Side-chain changes in an antibody Fv directed at an Imm33-like domain

A tryptophan on a strand of the target, an Imm33-like domain-containing protein, presents its broad ring to the first light-chain loop of an antibody Fv. All structures and binding effects described here are computed, and none is measured.

Target sequence: MSIELNQQECCEHYGAQYQPVEQAQLVTISKGIYEGVTPVEGVRYPSPEHMSGWWLTTDEYNGNIDSLVTVHFQHIIEKRPELALYMALPFGYRFNLGGETEHVWFDQEVANESI

Starting Fv: VH: EVQLVESGGGLVQPGGSLRLSCAASGFTFSDYWMNWVRQAPGKGLEWVGEILSKEFGGTTHYAESVKGRFTISRDDSKNSLYLQMNSLKTEDTAVYYCARIYNDYDGDYYYTRDLDPWGQGTTVTVSS VL: DIVMTQTPLSLSVTPGQPASISCKSSQSGYKIFLQLFINWVLQKPGQSPQRLIYEVSKRASGVPDRFSGSGSGTDFTLKISRVEAEDVGVYYCMQSLDGVTFGQGTKLEIK

Modelled complex:
Amino acid sequence: MSIELNQQECCEHYGAQYQPVEQAQLVTISKGIYEGVTPVEGVRYPSPEHMSGWWLTTDEYNGNIDSLVTVHFQHIIEKRPELALYMALPFGYRFNLGGETEHVWFDQEVANESI
Amino acid sequence: EVQLVESGGGLVQPGGSLRLSCAASGFTFSDYWMNWVRQAPGKGLEWVGEILSKEFGGTTHYAESVKGRFTISRDDSKNSLYLQMNSLKTEDTAVYYCARIYNDYDGDYYYTRDLDPWGQGTTVTVSS
Amino acid sequence: DIVMTQTPLSLSVTPGQPASISCKSSQSGYKIFLQLFINWVLQKPGQSPQRLIYEVSKRASGVPDRFSGSGSGTDFTLKISRVEAEDVGVYYCMQSLDGVTFGQGTKLEIK
């Protein structure tokens, strides 16, 4: 069961380059992500080599950056495989999943935020 | 109790080689990423490099000042971290610490990428 | 390379008085991640470095609550609300976002 094939299909659907996350790369998450909370907002910022660039937050995120933690992408695959399917989208991509409507879009301001 | 103990330091001439060891105990060494950090006499701390766990490929990364001359390796069966130093320069004179990359461990592997604990250090003197 | 610049490099403080150490990052990119990877390390005289503050403001186990960290973007601060004799040593900020780099260190002494 290759997550890579499903991710490639996701990227093709949105007309985006396939930019995979390595299992050891870090993902920034809020509380609620490991617990399965929905909806989830995802944003992929340009990042150093060991970071995936992904921030995943839920409504339980109170805006305090001190409440965020980093985990290996391997654990996102295990705990939230439905989110992982979208996480090969390149820097600048955003999503809102698991709510009333699902949105995936490119945000140029995100893509230009860092280097 | 988690402990890191460095050894192998000593006096070596410029251009020489030396191998440092770091013995780990009190934790599952194979699960953790490890670092070397050094401190020249009277100076601040300087990162040397890191090695990831085998689960994550055992990949190494180095500071530019040592890239190509130093090699980090690990032997998980011996709970040991190593630093092979070649083509040594007088500027490599320092106390060398090994340090564990801290995880907020409770089975979820939250990773902060800071250093805890640190070993006691081993002194390398590069002098002619 | 991300350069971490500490000020001041030396502090002399009367016991019971506050102390504050500033740390600035040279890197303007990645600043949204930087806060997750700013740490403070204390090296007491004759000892190995030890973990003090991680993720900007979180105290390591056993660190008294008179130590506090704050900051955002590229500007970070360590404060000691009431300096005690045991607080002497060299304080380093460090970033672990892209490689690892340390500030120059701030030597704290008692007047």

Numbering is sequential along each chain. Antibody residues are marked heavy or light, and unmarked residues belong to the target. Each trial modifies the reference, the best design so far, which is initially the starting Fv.

Trial 1 makes heavy T112H + light L36Y + light L97Q. Heavy T112 has no stable contact, light L36 grazes T28, I65, L68 and T70, and light L97 rests on P48 while its backbone hydrogen-bonds to H50. Carrying these mutations, the binder is predicted to be greatly impaired in binding relative to the reference. No reliable complex emerges, so contacts cannot explain the loss.

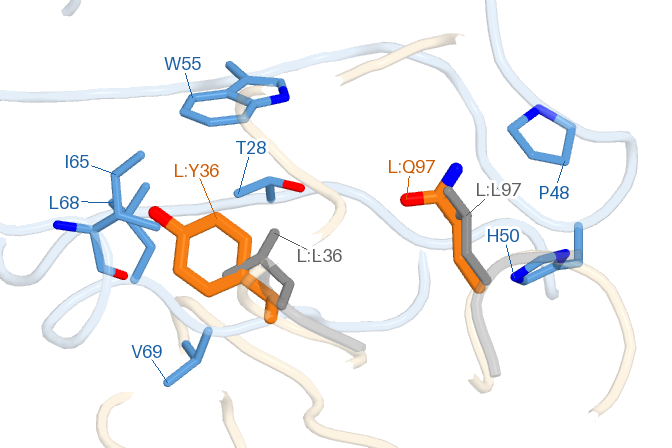
Light L36Y and light L97Q are overlaid on the reference pose near T28, P48, H50 and W55, with old side chains gray, new ones orange and target residues blue. Each close-up shows one of several predicted models, with close polar atoms joined by dashes; the discussion ignores those that don't recur across predictions.

Trial 2 makes heavy L52F + heavy F56L + light I32M + light L97N. Heavy L52 has no lasting contact, heavy F56 lies against A24 and H72, light I32 against Y45 and W55, and light L97 meets P48 and H50. If these mutations are made, the binder is expected to bind far worse. Its placement becomes uncertain, and no single mutation can be blamed.

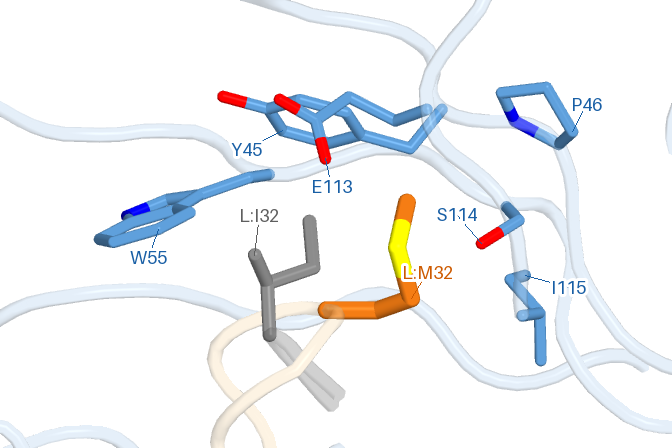
Light I32M is shown with Y45, P46, W55 and I115.

Trial 3 makes heavy G107D + heavy Y111V + light L36F + light G99D. Neither glycine engages the target, and light L36 only skims it. Heavy Y111, in CDR-H3, touches L26 and pairs its backbone with that of T70. In this mutant, predicted binding is enhanced, and it becomes the reference. Heavy V111 keeps the pairing and contacts L26, V71 and H72, while light F36, in CDR-L1, settles against T28, W55, I65, L68 and T70. The aspartates make little or no contact. Valine's preference for strand geometry and phenylalanine's larger nonpolar surface may both help.

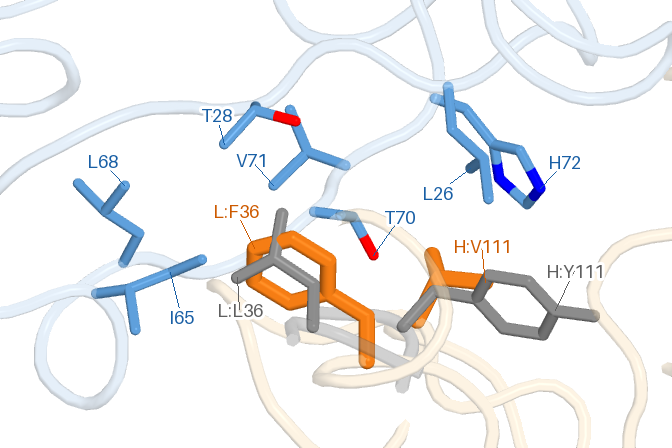
Light L36F and heavy Y111V are shown with L26, T28, I65, L68 and T70 to H72.

Trial 4 makes heavy Y109D + heavy V111Y + light F36L. Heavy Y109 brushes T70 and V71, and the other two residues hold the contacts just described. Engineered into the reference, the mutations greatly loosen modelled binding. No dependable structure results. Undoing the recent packing is a plausible cause, but the added aspartate may also contribute.

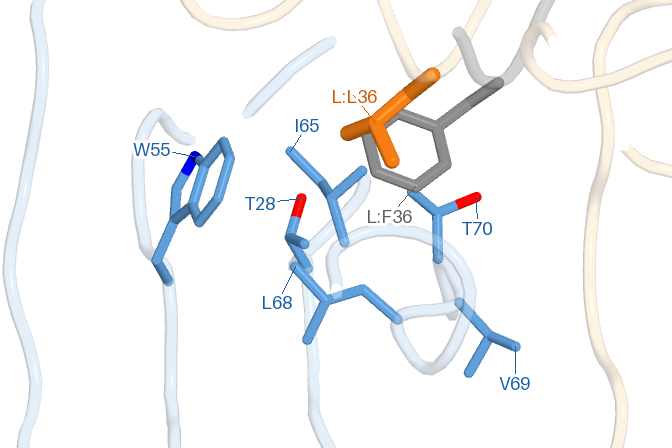
Light F36L is shown with T28, W55, I65, L68 and T70.

Trial 5 makes heavy V111S + light V100P. Heavy V111 sits against L26, V71 and H72, whereas light V100 has no regular partner on the target. The variant is predicted to be affinity-lowering. Serine retains the backbone bonds to T70 and the contact with H72 but loses L26 and V71, and light D98 gains a hydrogen bond to H50. A small polar group probably covers this nonpolar patch poorly, although the proline could also disturb CDR-L3.

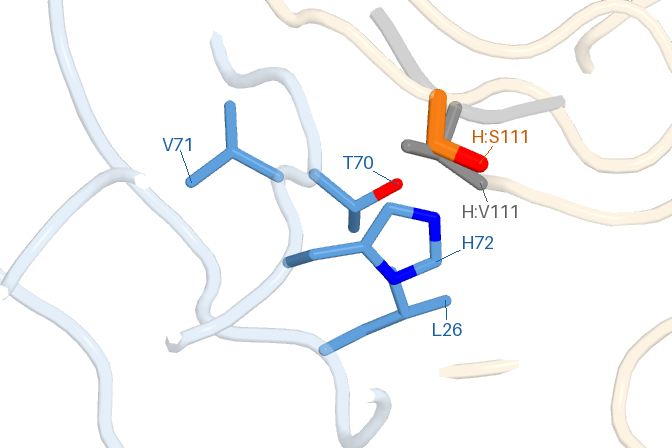
Heavy V111S is shown with L26, T70, V71 and H72.

Trial 6 makes heavy G58S + heavy V111S + light Y30W. Heavy G58 makes no consistent contact, heavy V111 covers the L26 patch, and light Y30 lies along P46, S47 and P48. Carrying these mutations, the binder is severely impaired in predicted binding. The complex is too uncertain to interpret, but a larger loss than in trial 5 suggests that heavy V111S is not the whole cause.

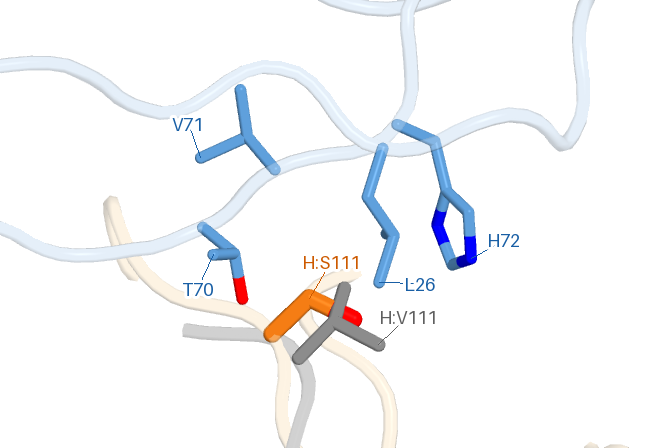
Heavy V111S is shown beside L26 and T70 to H72.

Trial 7 makes heavy F56L + heavy V111M. Heavy F56, in CDR-H2, spans Q23, A24, H72 and Q74, and heavy V111 meets L26 and T70 to H72. With both replaced, the binder is expected to bind much worse. Leucine reaches only A24. Methionine keeps H72 and a hydrogen bond to T70 but loses L26, V71 and the backbone pairing. A broad ring and a compact branched residue seem to fit these adjoining surfaces better.

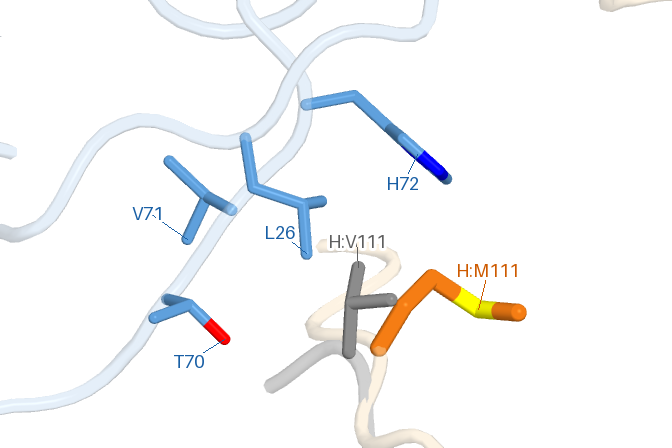
Heavy V111M is shown with L26, T70, V71 and H72.

Trial 8 makes heavy Y110K + light F33M. Heavy Y110 leans on V69, and light F33 on S47, P48, M51 and W55. The mutant shows enhanced binding in the prediction and becomes the reference. Lysine still contacts V69. Methionine keeps S47, M51 and W55, gives up P48, and adds packing and a backbone hydrogen bond with the C-terminal I115. Light Y30 also gains contact with I115 and a backbone bond to S114. The flexible methionine may let the target's tail lie along CDR-L1, outweighing contacts lost elsewhere with V71 and I65.

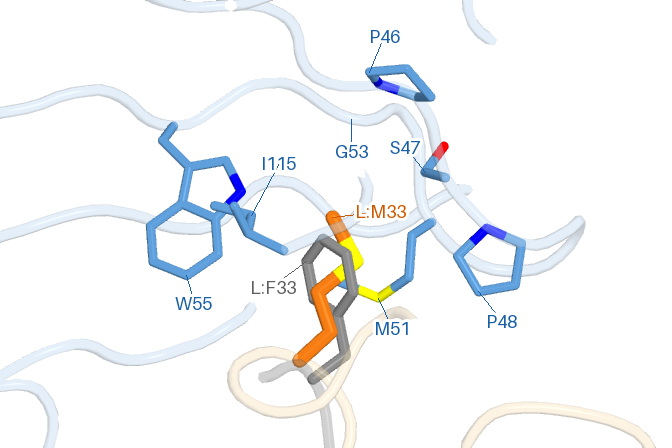
Light F33M is shown with S47, P48, M51, W55 and I115.

Trial 9 makes light Y30V + light D98T. Light Y30 now bridges the P46 to P48 loop and the tail residues S114 and I115, while light D98 grazes H50. Introduced into the reference, the pair is predicted to loosen binding sharply. Threonine still grazes H50, but valine retains only a faint contact with I115. Light I32 also releases I115, and heavy R113 loses its hydrogen bond to H50. Valine is probably too short to bridge loop and tail.

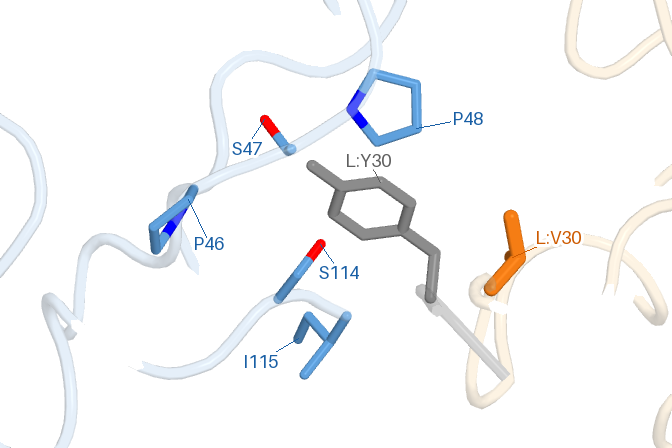
Light Y30V is shown with P46 to P48, S114 and I115.

Trial 10 makes heavy W33A + heavy V111L + light G29R. Heavy W33, in CDR-H1, covers A24 and H72, heavy V111 meets L26, T70 and H72, and light G29 skims S114. The variant is computed to be affinity-lowering. Leucine preserves the valine's contacts and arginine gains packing and a hydrogen bond with S114, but alanine loses hold of the target. Removal of the large ring is the likeliest cost, though it is not tested alone.

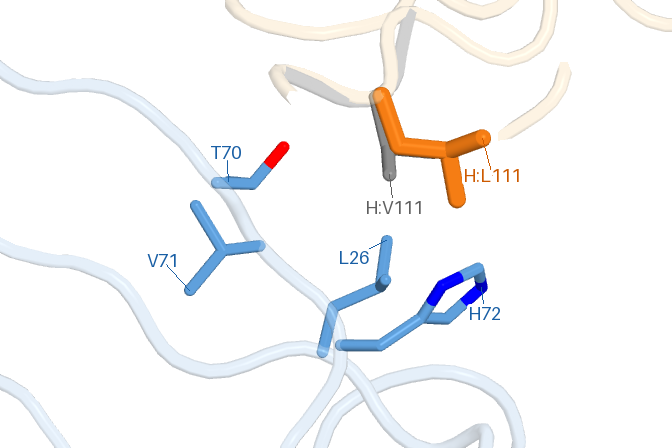
Heavy V111L is shown with L26, T70, V71 and H72.

Trial 11 makes heavy W33Y + heavy I101Q. The tryptophan again starts against A24 and H72, and the isoleucine has no stable contact. Carrying this pair, the binder is improved in predicted binding and becomes the reference. Tyrosine trades the packing for a hydrogen bond to H72, while glutamine stays off the target. A hydroxyl held out on a ring plausibly suits the histidine, though an indirect effect of the glutamine remains possible.

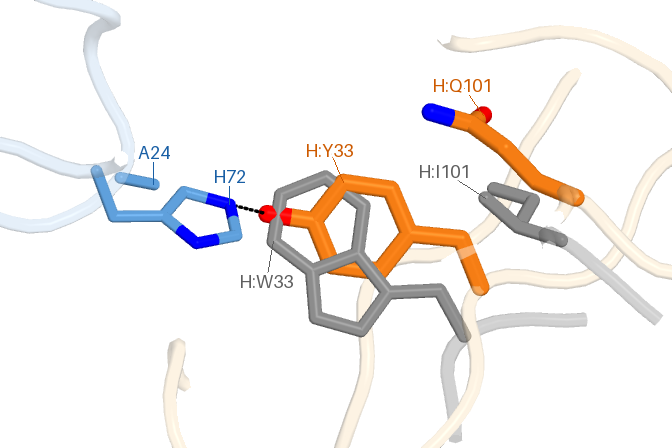
Heavy W33Y and heavy I101Q are shown with A24 and H72.

Trial 12 makes light K31G + light M33R. Both original residues form backbone bonds with I115, and the methionine also nestles among S47, M51, W55 and I115. If the pair is introduced, the binder is predicted to bind far worse. Glycine has no lasting contact, arginine merely brushes Y45 and P46, and light Y30 and light I32 lose their backbone bonds to the tail. A charge is probably unwelcome in this largely nonpolar spot, although glycine could also slacken the loop.

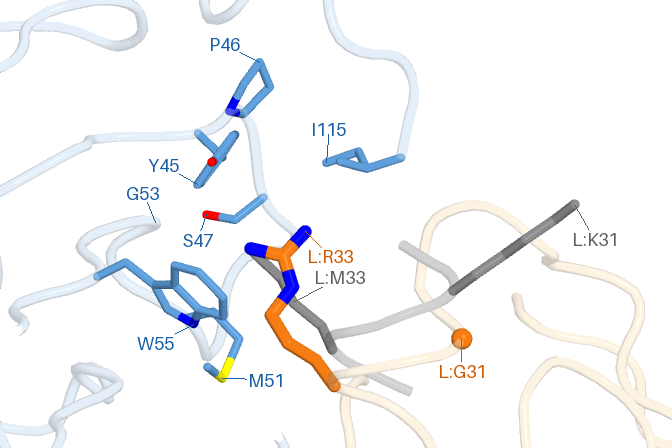
Light M33R and light K31G are shown with Y45, P46, M51, W55 and I115.

Trial 13 makes heavy L52Y + heavy D114S. Heavy L52, in CDR-H2, only just reaches A24, and heavy D114 has no consistent contact. Modelled binding is enhanced in this mutant, which becomes the reference. Tyrosine rests on A24 and hydrogen-bonds to H50, while serine remains unengaged, so the ring's reach and hydroxyl probably account for the gain. The phenylalanine tried here in trial 2 lacks that hydroxyl, but its accompanying mutations prevent a clean comparison.

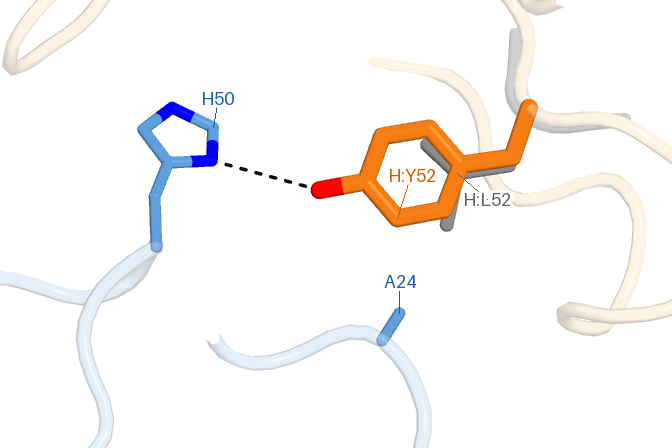
Heavy L52Y is shown with A24 and H50.

Trial 14 makes heavy Y105E + light K31G + light I38L. Of the original residues, only light K31 engages the target, through its backbone bond to I115. Engineered into the reference, the mutations tighten predicted binding and are carried forward. Glycine grazes I115 and the other two form no stable contacts. Elsewhere, heavy Y109 gains Y34 and light M33 loses W55. These shifts do not clearly explain the gain, but tolerance of light K31G here points to the arginine as the main liability in trial 12.

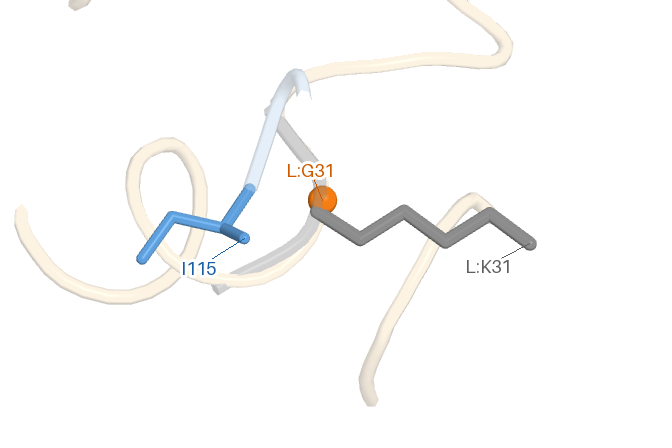
Light K31G is shown with I115.

Trial 15 makes heavy Y102A + heavy T112I + heavy L115F, all at CDR-H3 positions without a regular target contact. The variant is predicted to be roughly affinity-preserving, and the reference is retained. The new residues also stay off the target, which may explain the neutral result, although light L97 loses contact with M51.

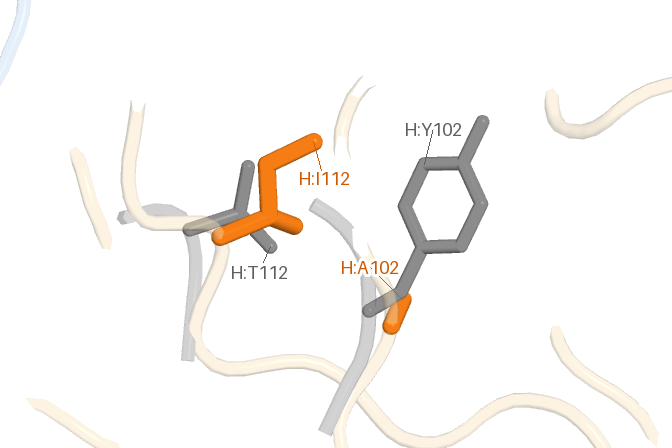
Heavy Y102A and heavy T112I are shown, with no target residue near enough to draw.

The best design overall is that of trial 14, which also carries the mutations of trials 3, 8, 11 and 13. It is predicted to bind far better than the starting Fv, with a confidently modelled interface.

Final Fv: VH: EVQLVESGGGLVQPGGSLRLSCAASGFTFSDYYMNWVRQAPGKGLEWVGEIYSKEFGGTTHYAESVKGRFTISRDDSKNSLYLQMNSLKTEDTAVYYCARQYNDEDDDYKVTRSLDPWGQGTTVTVSS VL: DIVMTQTPLSLSVTPGQPASISCKSSQSGYGIMLQFFLNWVLQKPGQSPQRLIYEVSKRASGVPDRFSGSGSGTDFTLKISRVEAEDVGVYYCMQSLDDVTFGQGTKLEIK

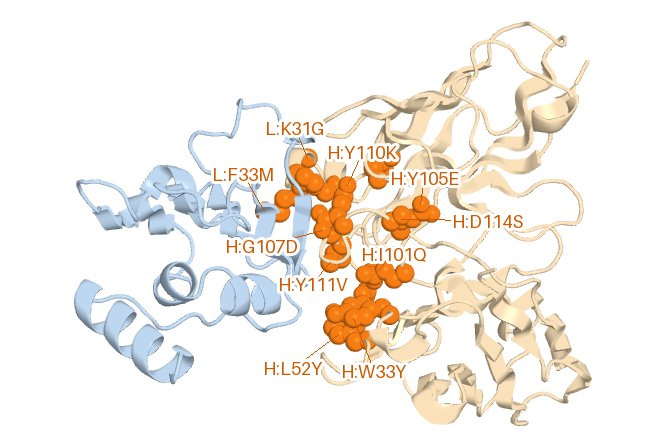
The final complex is shown with the target pale blue, the binder pale orange and side chains that differ from the start as orange spheres.

On the heavy chain, the predictions favor a compact, branched nonpolar residue, heavy V111, that pairs with the T70 backbone and covers L26, V71 and H72. Nearby they favor a broad ring at heavy F56 and hydrogen-bonding partners for polar residues: heavy Y33 for H72, heavy Y52 and heavy R113 for H50, and heavy E55 for Q74. On the light chain, they favor the ring of light F36 against W55 and L68, and nonpolar packing by light F37 and light L97 around M51. Aromatic light Y30, aliphatic light I32 and flexible light M33 hold the target's tail through packing and backbone bonds. Because the mutations come in groups, the warnings are inferences: the predictions disfavor polar or longer side chains at heavy position 111, loss of the rings at heavy 33, heavy 56 or light 30, polar replacements at light 97, and a positive charge at light 33.